Editing a nanobody against an AraC-type DNA-binding protein

The target is an AraC-type DNA-binding protein from Actinomycetes: MAARPEAVADGADETALDLLRALLTGGAPPLFAAKDYIDRHLGDHELSPARVAAVVGMSARHLGRLFAAEGDTPGRYVLRRRLARARRELADPATRHRTIADIAHRWGFASHAHFTRVFRAEYGHPPTDLR

The starting nanobody, numbered sequentially along its chain: QVQLQESGGGLVQPGGSLRLSCAASGTDFSLPDVGWYRQAPGKERELVASIDYLGSTFYAESVEGRFTISRDNVKNTLYLQMNSLKPEDTAMYYCRDRIKGSWGQGTQVTVSS

All structures and outcomes here are computed predictions, and none comes from a measurement.

What does p.Tyr53Trp do in the binder's CDR2 loop?

Result: It is expected to hurt, so the starting design remains the running best. Tyr53 lies against target Gly75, Val78, Leu79, Arg82 and His114, and hydrogen-bonds to Arg82. The tryptophan variant cannot be placed reliably, perhaps because its larger ring fits poorly there.

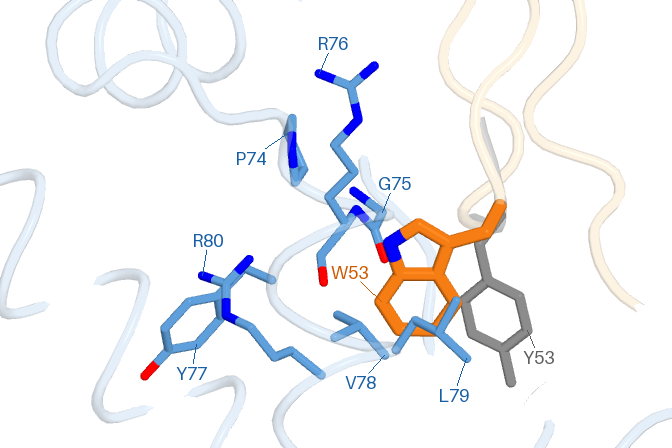
The p.Tyr53Trp variant is overlaid on the earlier pose near target Gly75, Val78 and Leu79, with the old side chain gray, the new one orange and target residues blue. The close-ups each come from a single predicted structure, whose polar contacts are dashed; only those that persist from model to model count as bonds in the text.

How does p.Ser30Asp in CDR1 fare with p.Ile99Leu in CDR3?

Result: The predicted effect is positive, and both edits are kept. Ser30 hydrogen-bonds to target His114 and Arg117, which Asp30 only grazes. Leu99, however, settles against target Val118 and Ala121, where Ile99 merely brushes Leu79 and Ala121. Binder Ser56 also gains target Pro74, and binder Phe58 and Tyr59 reach target Arg65. Better nonpolar contact may contribute, but the variant does not separate the two edits.

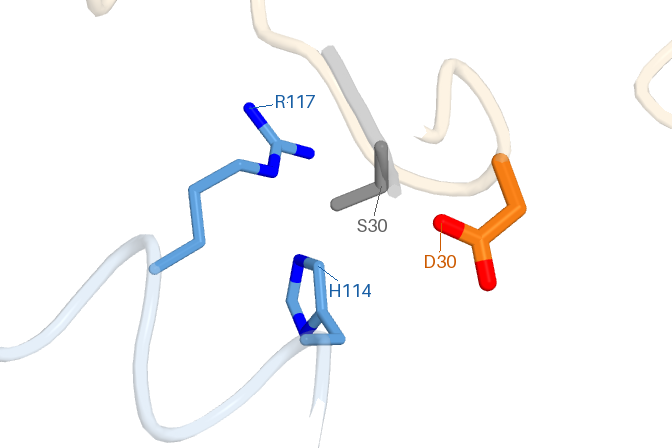
The p.Ser30Asp edit appears beside target His114 and Arg117.

What happens with p.Asp28Glu in CDR1?

Result: The predicted effect is neutral, and Asp28 stays. The longer glutamate turns a glancing contact with target Arg117 into a salt bridge, while binder Phe58 loses target Arg65. The two changes may offset each other.

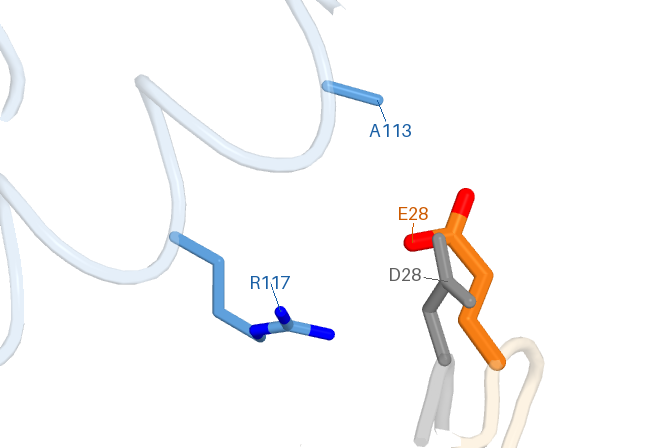
The p.Asp28Glu edit is shown with target Ala113 and Arg117.

What about p.Leu31Ala in CDR1 together with p.Tyr53Leu?

Result: This variant is expected to be a much weaker binder and is dropped. Leu31 has no lasting target contact, whereas Tyr53 meets target Gly75, Leu79, Arg82 and His114. No dependable pose emerges. Losing tyrosine's fit is a plausible cause, though Leu31 could also support its own loop.

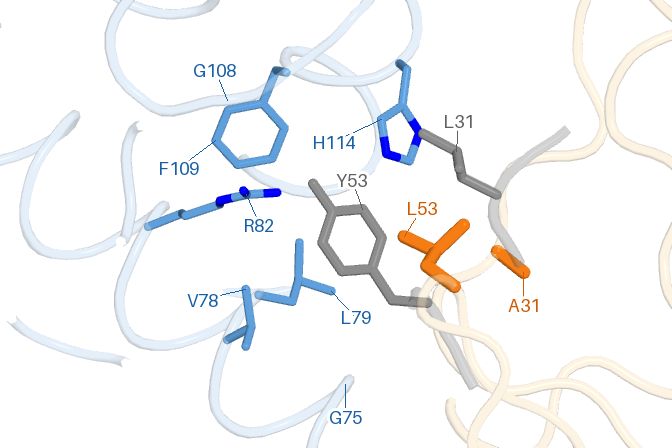
The p.Tyr53Leu and p.Leu31Ala edits appear with target Gly75, Leu79, Arg82 and His114.

How do p.Ser56Met in CDR2 and p.Lys100Arg in CDR3 affect the design?

Result: They are expected to help greatly, and both join the running best. Met56 keeps serine's contacts with target Pro49 and Pro74 and adds Ala60, a nonpolar patch that suits a long, flexible, hydrophobic side chain. Arg100 rests against target Ala121, whereas Lys100 has no stable partner. The gain belongs to the pair, and comes despite lost contacts from binder Phe58 and Tyr59.

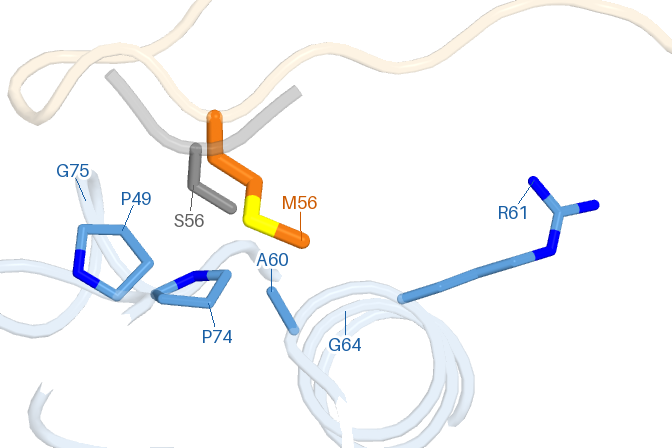
The p.Ser56Met edit is shown among target Pro49, Ala60 and Pro74.

What follows from p.Asp33Lys in CDR1 plus p.Arg100Phe?

Result: The predicted effect is strongly negative, so neither is kept. Asp33 forms a salt bridge with target Arg76, and Arg100 contacts target Ala121. The variant's placement is uncertain, but lysine would probably repel Arg76. Phenylalanine's share of the loss is unknown.

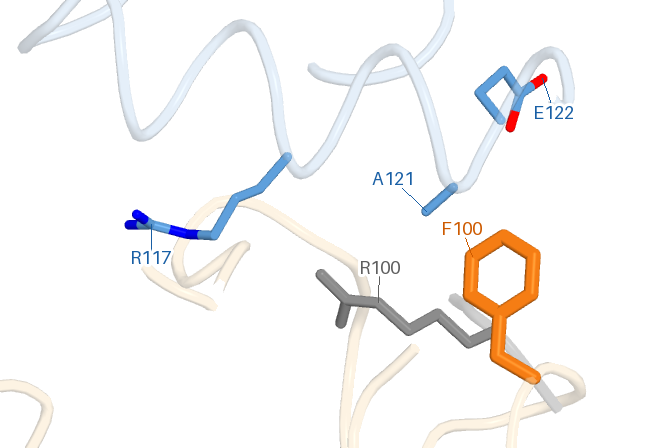
The p.Arg100Phe edit is overlaid on the earlier pose near target Arg117, Ala121 and Glu122.

What does p.Leu54Tyr do in CDR2?

Result: It is expected to hurt badly, and Leu54 stays. Leucine nestles against target Pro49, Gly75 and Val78, while the tyrosine variant finds no convincing pose. This nonpolar spot may lack room for a rigid ring with a polar tip.

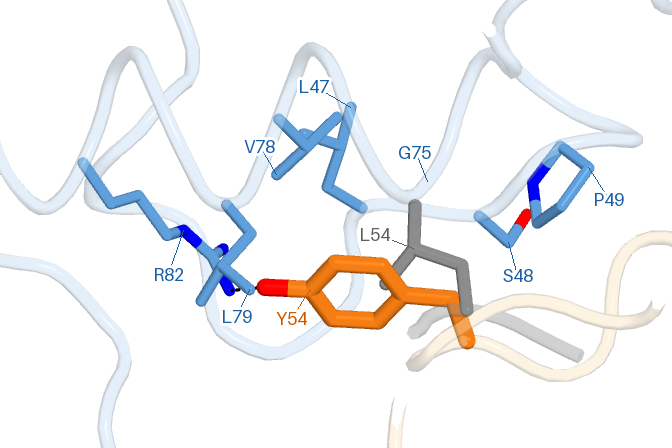
The p.Leu54Tyr edit appears with target Pro49, Gly75 and Val78.

And if p.Tyr53Val accompanies p.Leu54Tyr?

Result: A much weaker binder is expected, and the running best stands. The original pair covers target Pro49, Gly75, Val78 and Leu79, with a hydrogen bond to Arg82. The variant has no reliable placement, so a smaller neighbor does not appear to rescue Tyr54.

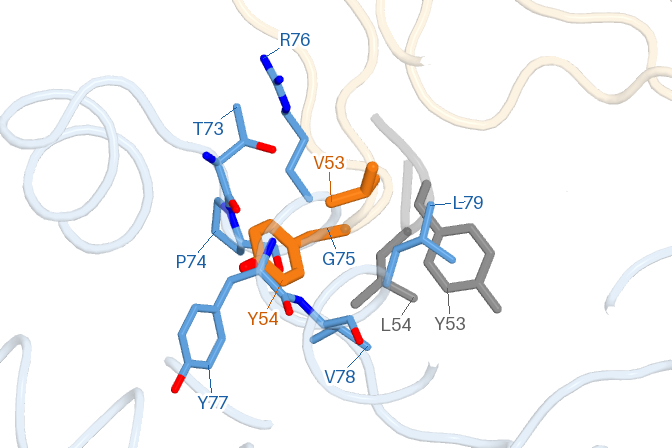
The p.Leu54Tyr and p.Tyr53Val edits are overlaid on the earlier pose near target Gly75, Val78 and Leu79.

How does p.Asp33Ser fare with p.Tyr53Arg?

Result: The pair is expected to hurt greatly and is discarded. Serine removes the charge that pairs with target Arg76, and arginine puts a positive charge where tyrosine meets target Arg82. Either could be costly, though the modelled complex is too uncertain to tell.

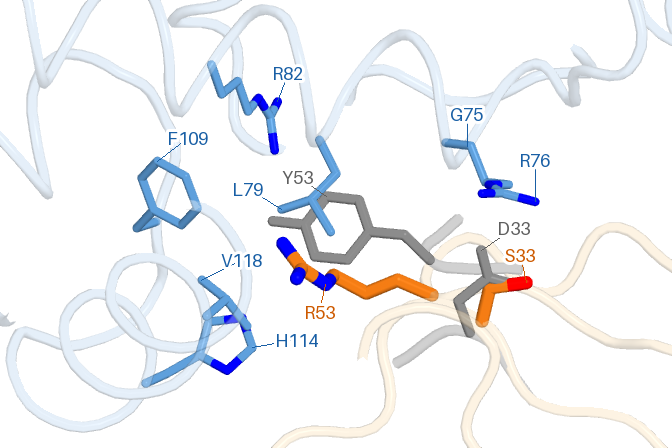
The p.Tyr53Arg and p.Asp33Ser edits are overlaid on the earlier pose near target Arg76, Leu79 and Arg82.

What does p.Asp28Glu do now that Met56 and Arg100 are present?

Result: Little change is predicted, so Asp28 remains. Aspartate skims target Arg117, whereas glutamate forms a salt bridge with target Arg120, and binder Asp30 gains contact with Arg117. An added ion pair may earn little if water competes for both charges.

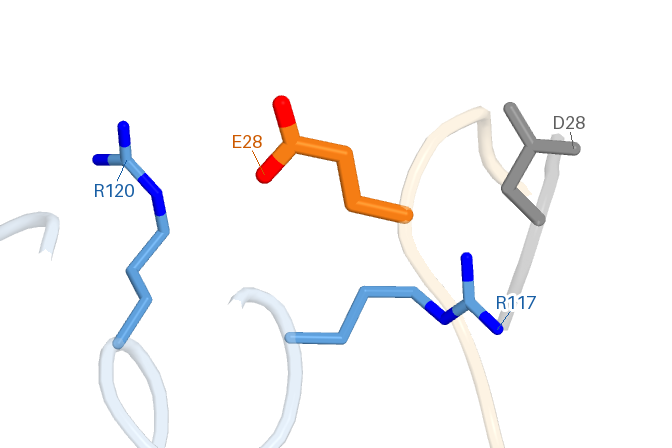
The p.Asp28Glu edit appears near target Arg117 and Arg120, with the old binder overlaid on the new pose.

What comes of combining p.Tyr53Gln and p.Leu99Ile?

Result: The variant is expected to be a far weaker binder and is set aside. Its pose is unresolved. Glutamine lacks the ring that covers target Gly75, Val78 and Leu79, and isoleucine's different branching may disturb Leu99's fit against target Leu79, Val118 and Ala121.

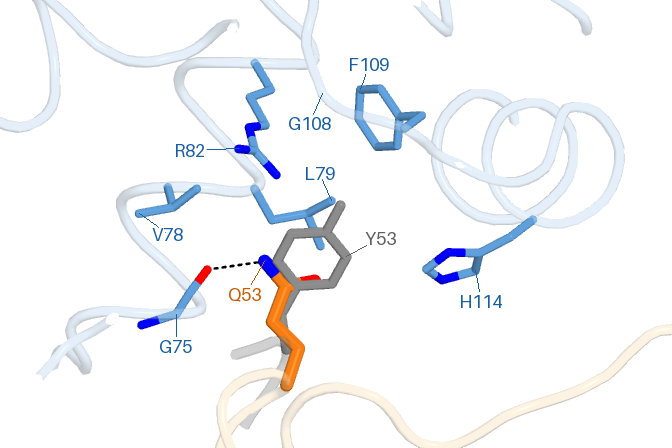
The p.Tyr53Gln edit is shown with target Gly75, Val78, Leu79 and Arg82.

What about p.Asp28Ser with p.Arg100Glu?

Result: The predicted effect is negative, and both are dropped. Ser28 gives up a faint contact with target Arg117. Glu100 trades contact with target Ala121 for a salt bridge to Arg117, and binder Leu99 loses target Leu79. The nonpolar contacts may be worth more than the new bridge.

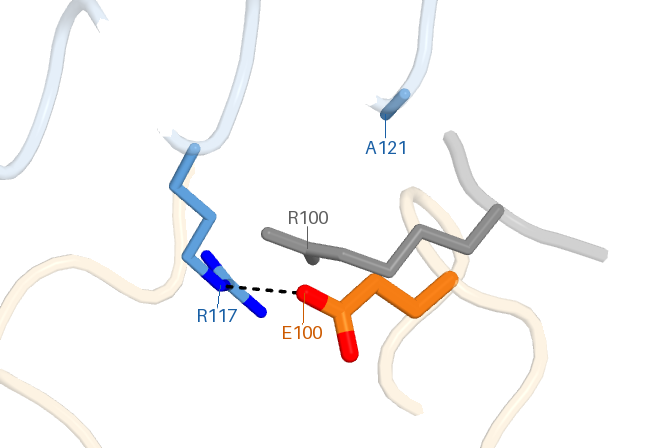
The p.Arg100Glu edit is shown with target Arg117 and Ala121.

How do p.Asp33Phe and p.Leu54Val fare together?

Result: They are expected to hurt severely, and neither is kept. No trustworthy pose is found. Phenylalanine cannot form aspartate's salt bridge with target Arg76, and valine may be too short to replace leucine against target Pro49, Gly75 and Val78.

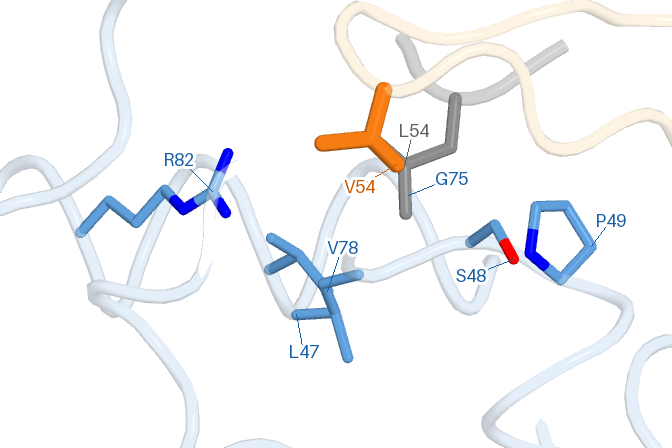
The p.Leu54Val edit appears beside target Pro49, Gly75 and Val78.

What happens when p.Asp28Tyr is paired with p.Asp52His in CDR2?

Result: A far weaker binder is expected, so both aspartates stay. Asp28 only grazes target Arg117, but Asp52 hydrogen-bonds to target Thr73 and the backbone of Gly75. A bulkier histidine could disrupt that close fit, although the variant's placement is uncertain and Tyr28 may contribute.

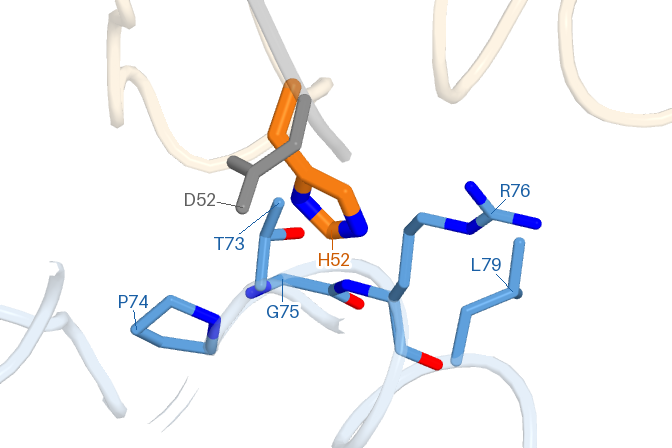
The p.Asp52His edit is overlaid on the earlier pose near target Thr73 and Gly75.

What do p.Tyr53Asn and p.Leu99Asn do?

Result: The predicted effect is strongly negative, and the running best is unchanged. Asn53 retains only target Gly75, losing Val78, Leu79 and Arg82, while Asn99 lets go of target Leu79, Val118 and Ala121. Binder Arg100 loses Ala121 too, though binder Asp30 and Met56 gain contacts. Short polar side chains seem ill suited to this largely nonpolar surface.

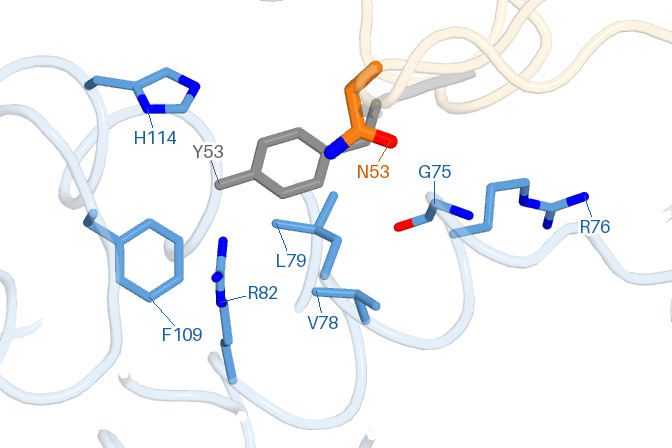
The p.Tyr53Asn edit is shown with target Gly75, Val78, Leu79 and Arg82.

And p.Phe29Ala with p.Asp33Ser, both in CDR1?

Result: The pair is expected to hurt greatly and is dropped. Phe29 lies against target Arg117, and Asp33 pairs with target Arg76. The variant has no dependable pose, which could reflect the missing ring, the missing charge or both.

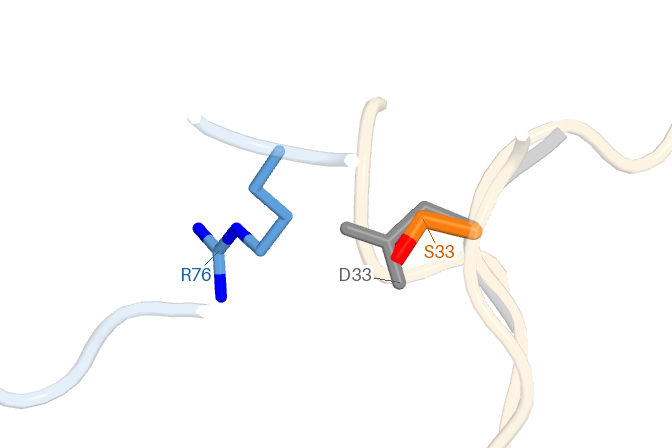
The p.Asp33Ser edit is overlaid on the earlier pose beside target Arg76.

What does p.Val34Ala do in CDR1?

Result: It is expected to help, and Ala34 joins the running best. Neither side chain makes lasting target contact. Elsewhere, binder Asp28 gains a salt bridge with target Arg120, and binder Met56 and Phe58 reach target Gly64, while Tyr53 loses target Val78 and its hydrogen bond to Arg82. The loops may settle differently, but the contacts do not clearly explain the gain.

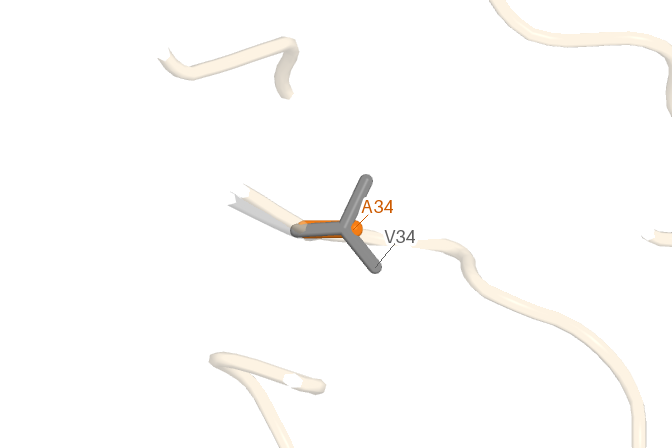
The p.Val34Ala edit is shown with no target residue near enough to draw.

How does p.Leu99Val fare?

Result: A weaker binder is expected, so Leu99 stays. Leucine spans target Leu79, Val118 and Ala121, whereas valine reaches only Ala121. Binder Tyr53 regains target Val78, which apparently does not make up for the shorter reach.

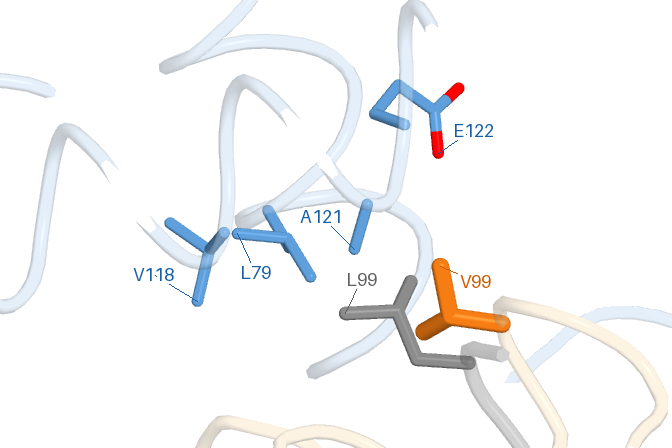
The p.Leu99Val edit appears with target Leu79, Val118 and Ala121.

Which design is best overall?

It carries p.Ser30Asp, p.Val34Ala, p.Ser56Met, p.Ile99Leu and p.Lys100Arg, has a confidently modelled interface, and is expected to be a much stronger binder than the start: QVQLQESGGGLVQPGGSLRLSCAASGTDFDLPDAGWYRQAPGKERELVASIDYLGMTFYAESVEGRFTISRDNVKNTLYLQMNSLKPEDTAMYYCRDRLRGSWGQGTQVTVSS

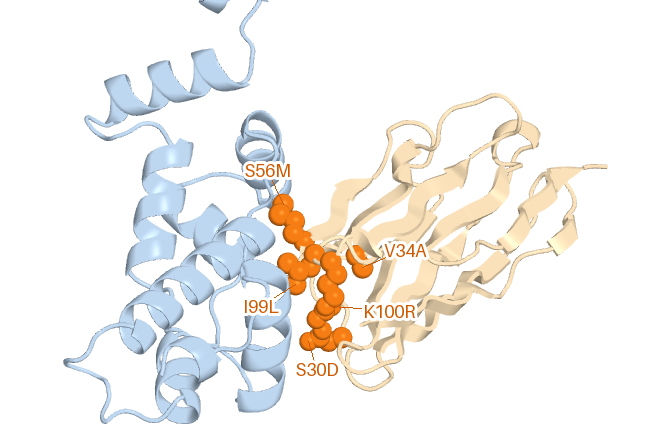
The final complex shows the target in pale blue, the binder in pale orange and the side chains that differ from the start as orange spheres.

What does this target want from a binder?

The predictions favor well-fitted nonpolar contact: Tyr53 against target Gly75 and Leu79, Leu54 against target Pro49 and Val78, and Leu99 across target Leu79, Val118 and Ala121. Met56, near target Ala60 and Pro74, and Arg100, beside target Ala121, are favored as a pair. A small Ala34 appears to help indirectly.

They also favor keeping Asp33 opposite target Arg76 and Asp52 at target Thr73 and Gly75, though that evidence comes from combined edits. Binder Asp30 meets target His114 and Arg117, and either acidic residue serves at binder position 28.

The predictions argue against replacing Tyr53, changing the size of Leu54, shortening Leu99, removing the charge of Asp33, or giving up nonpolar contact for an extra salt bridge.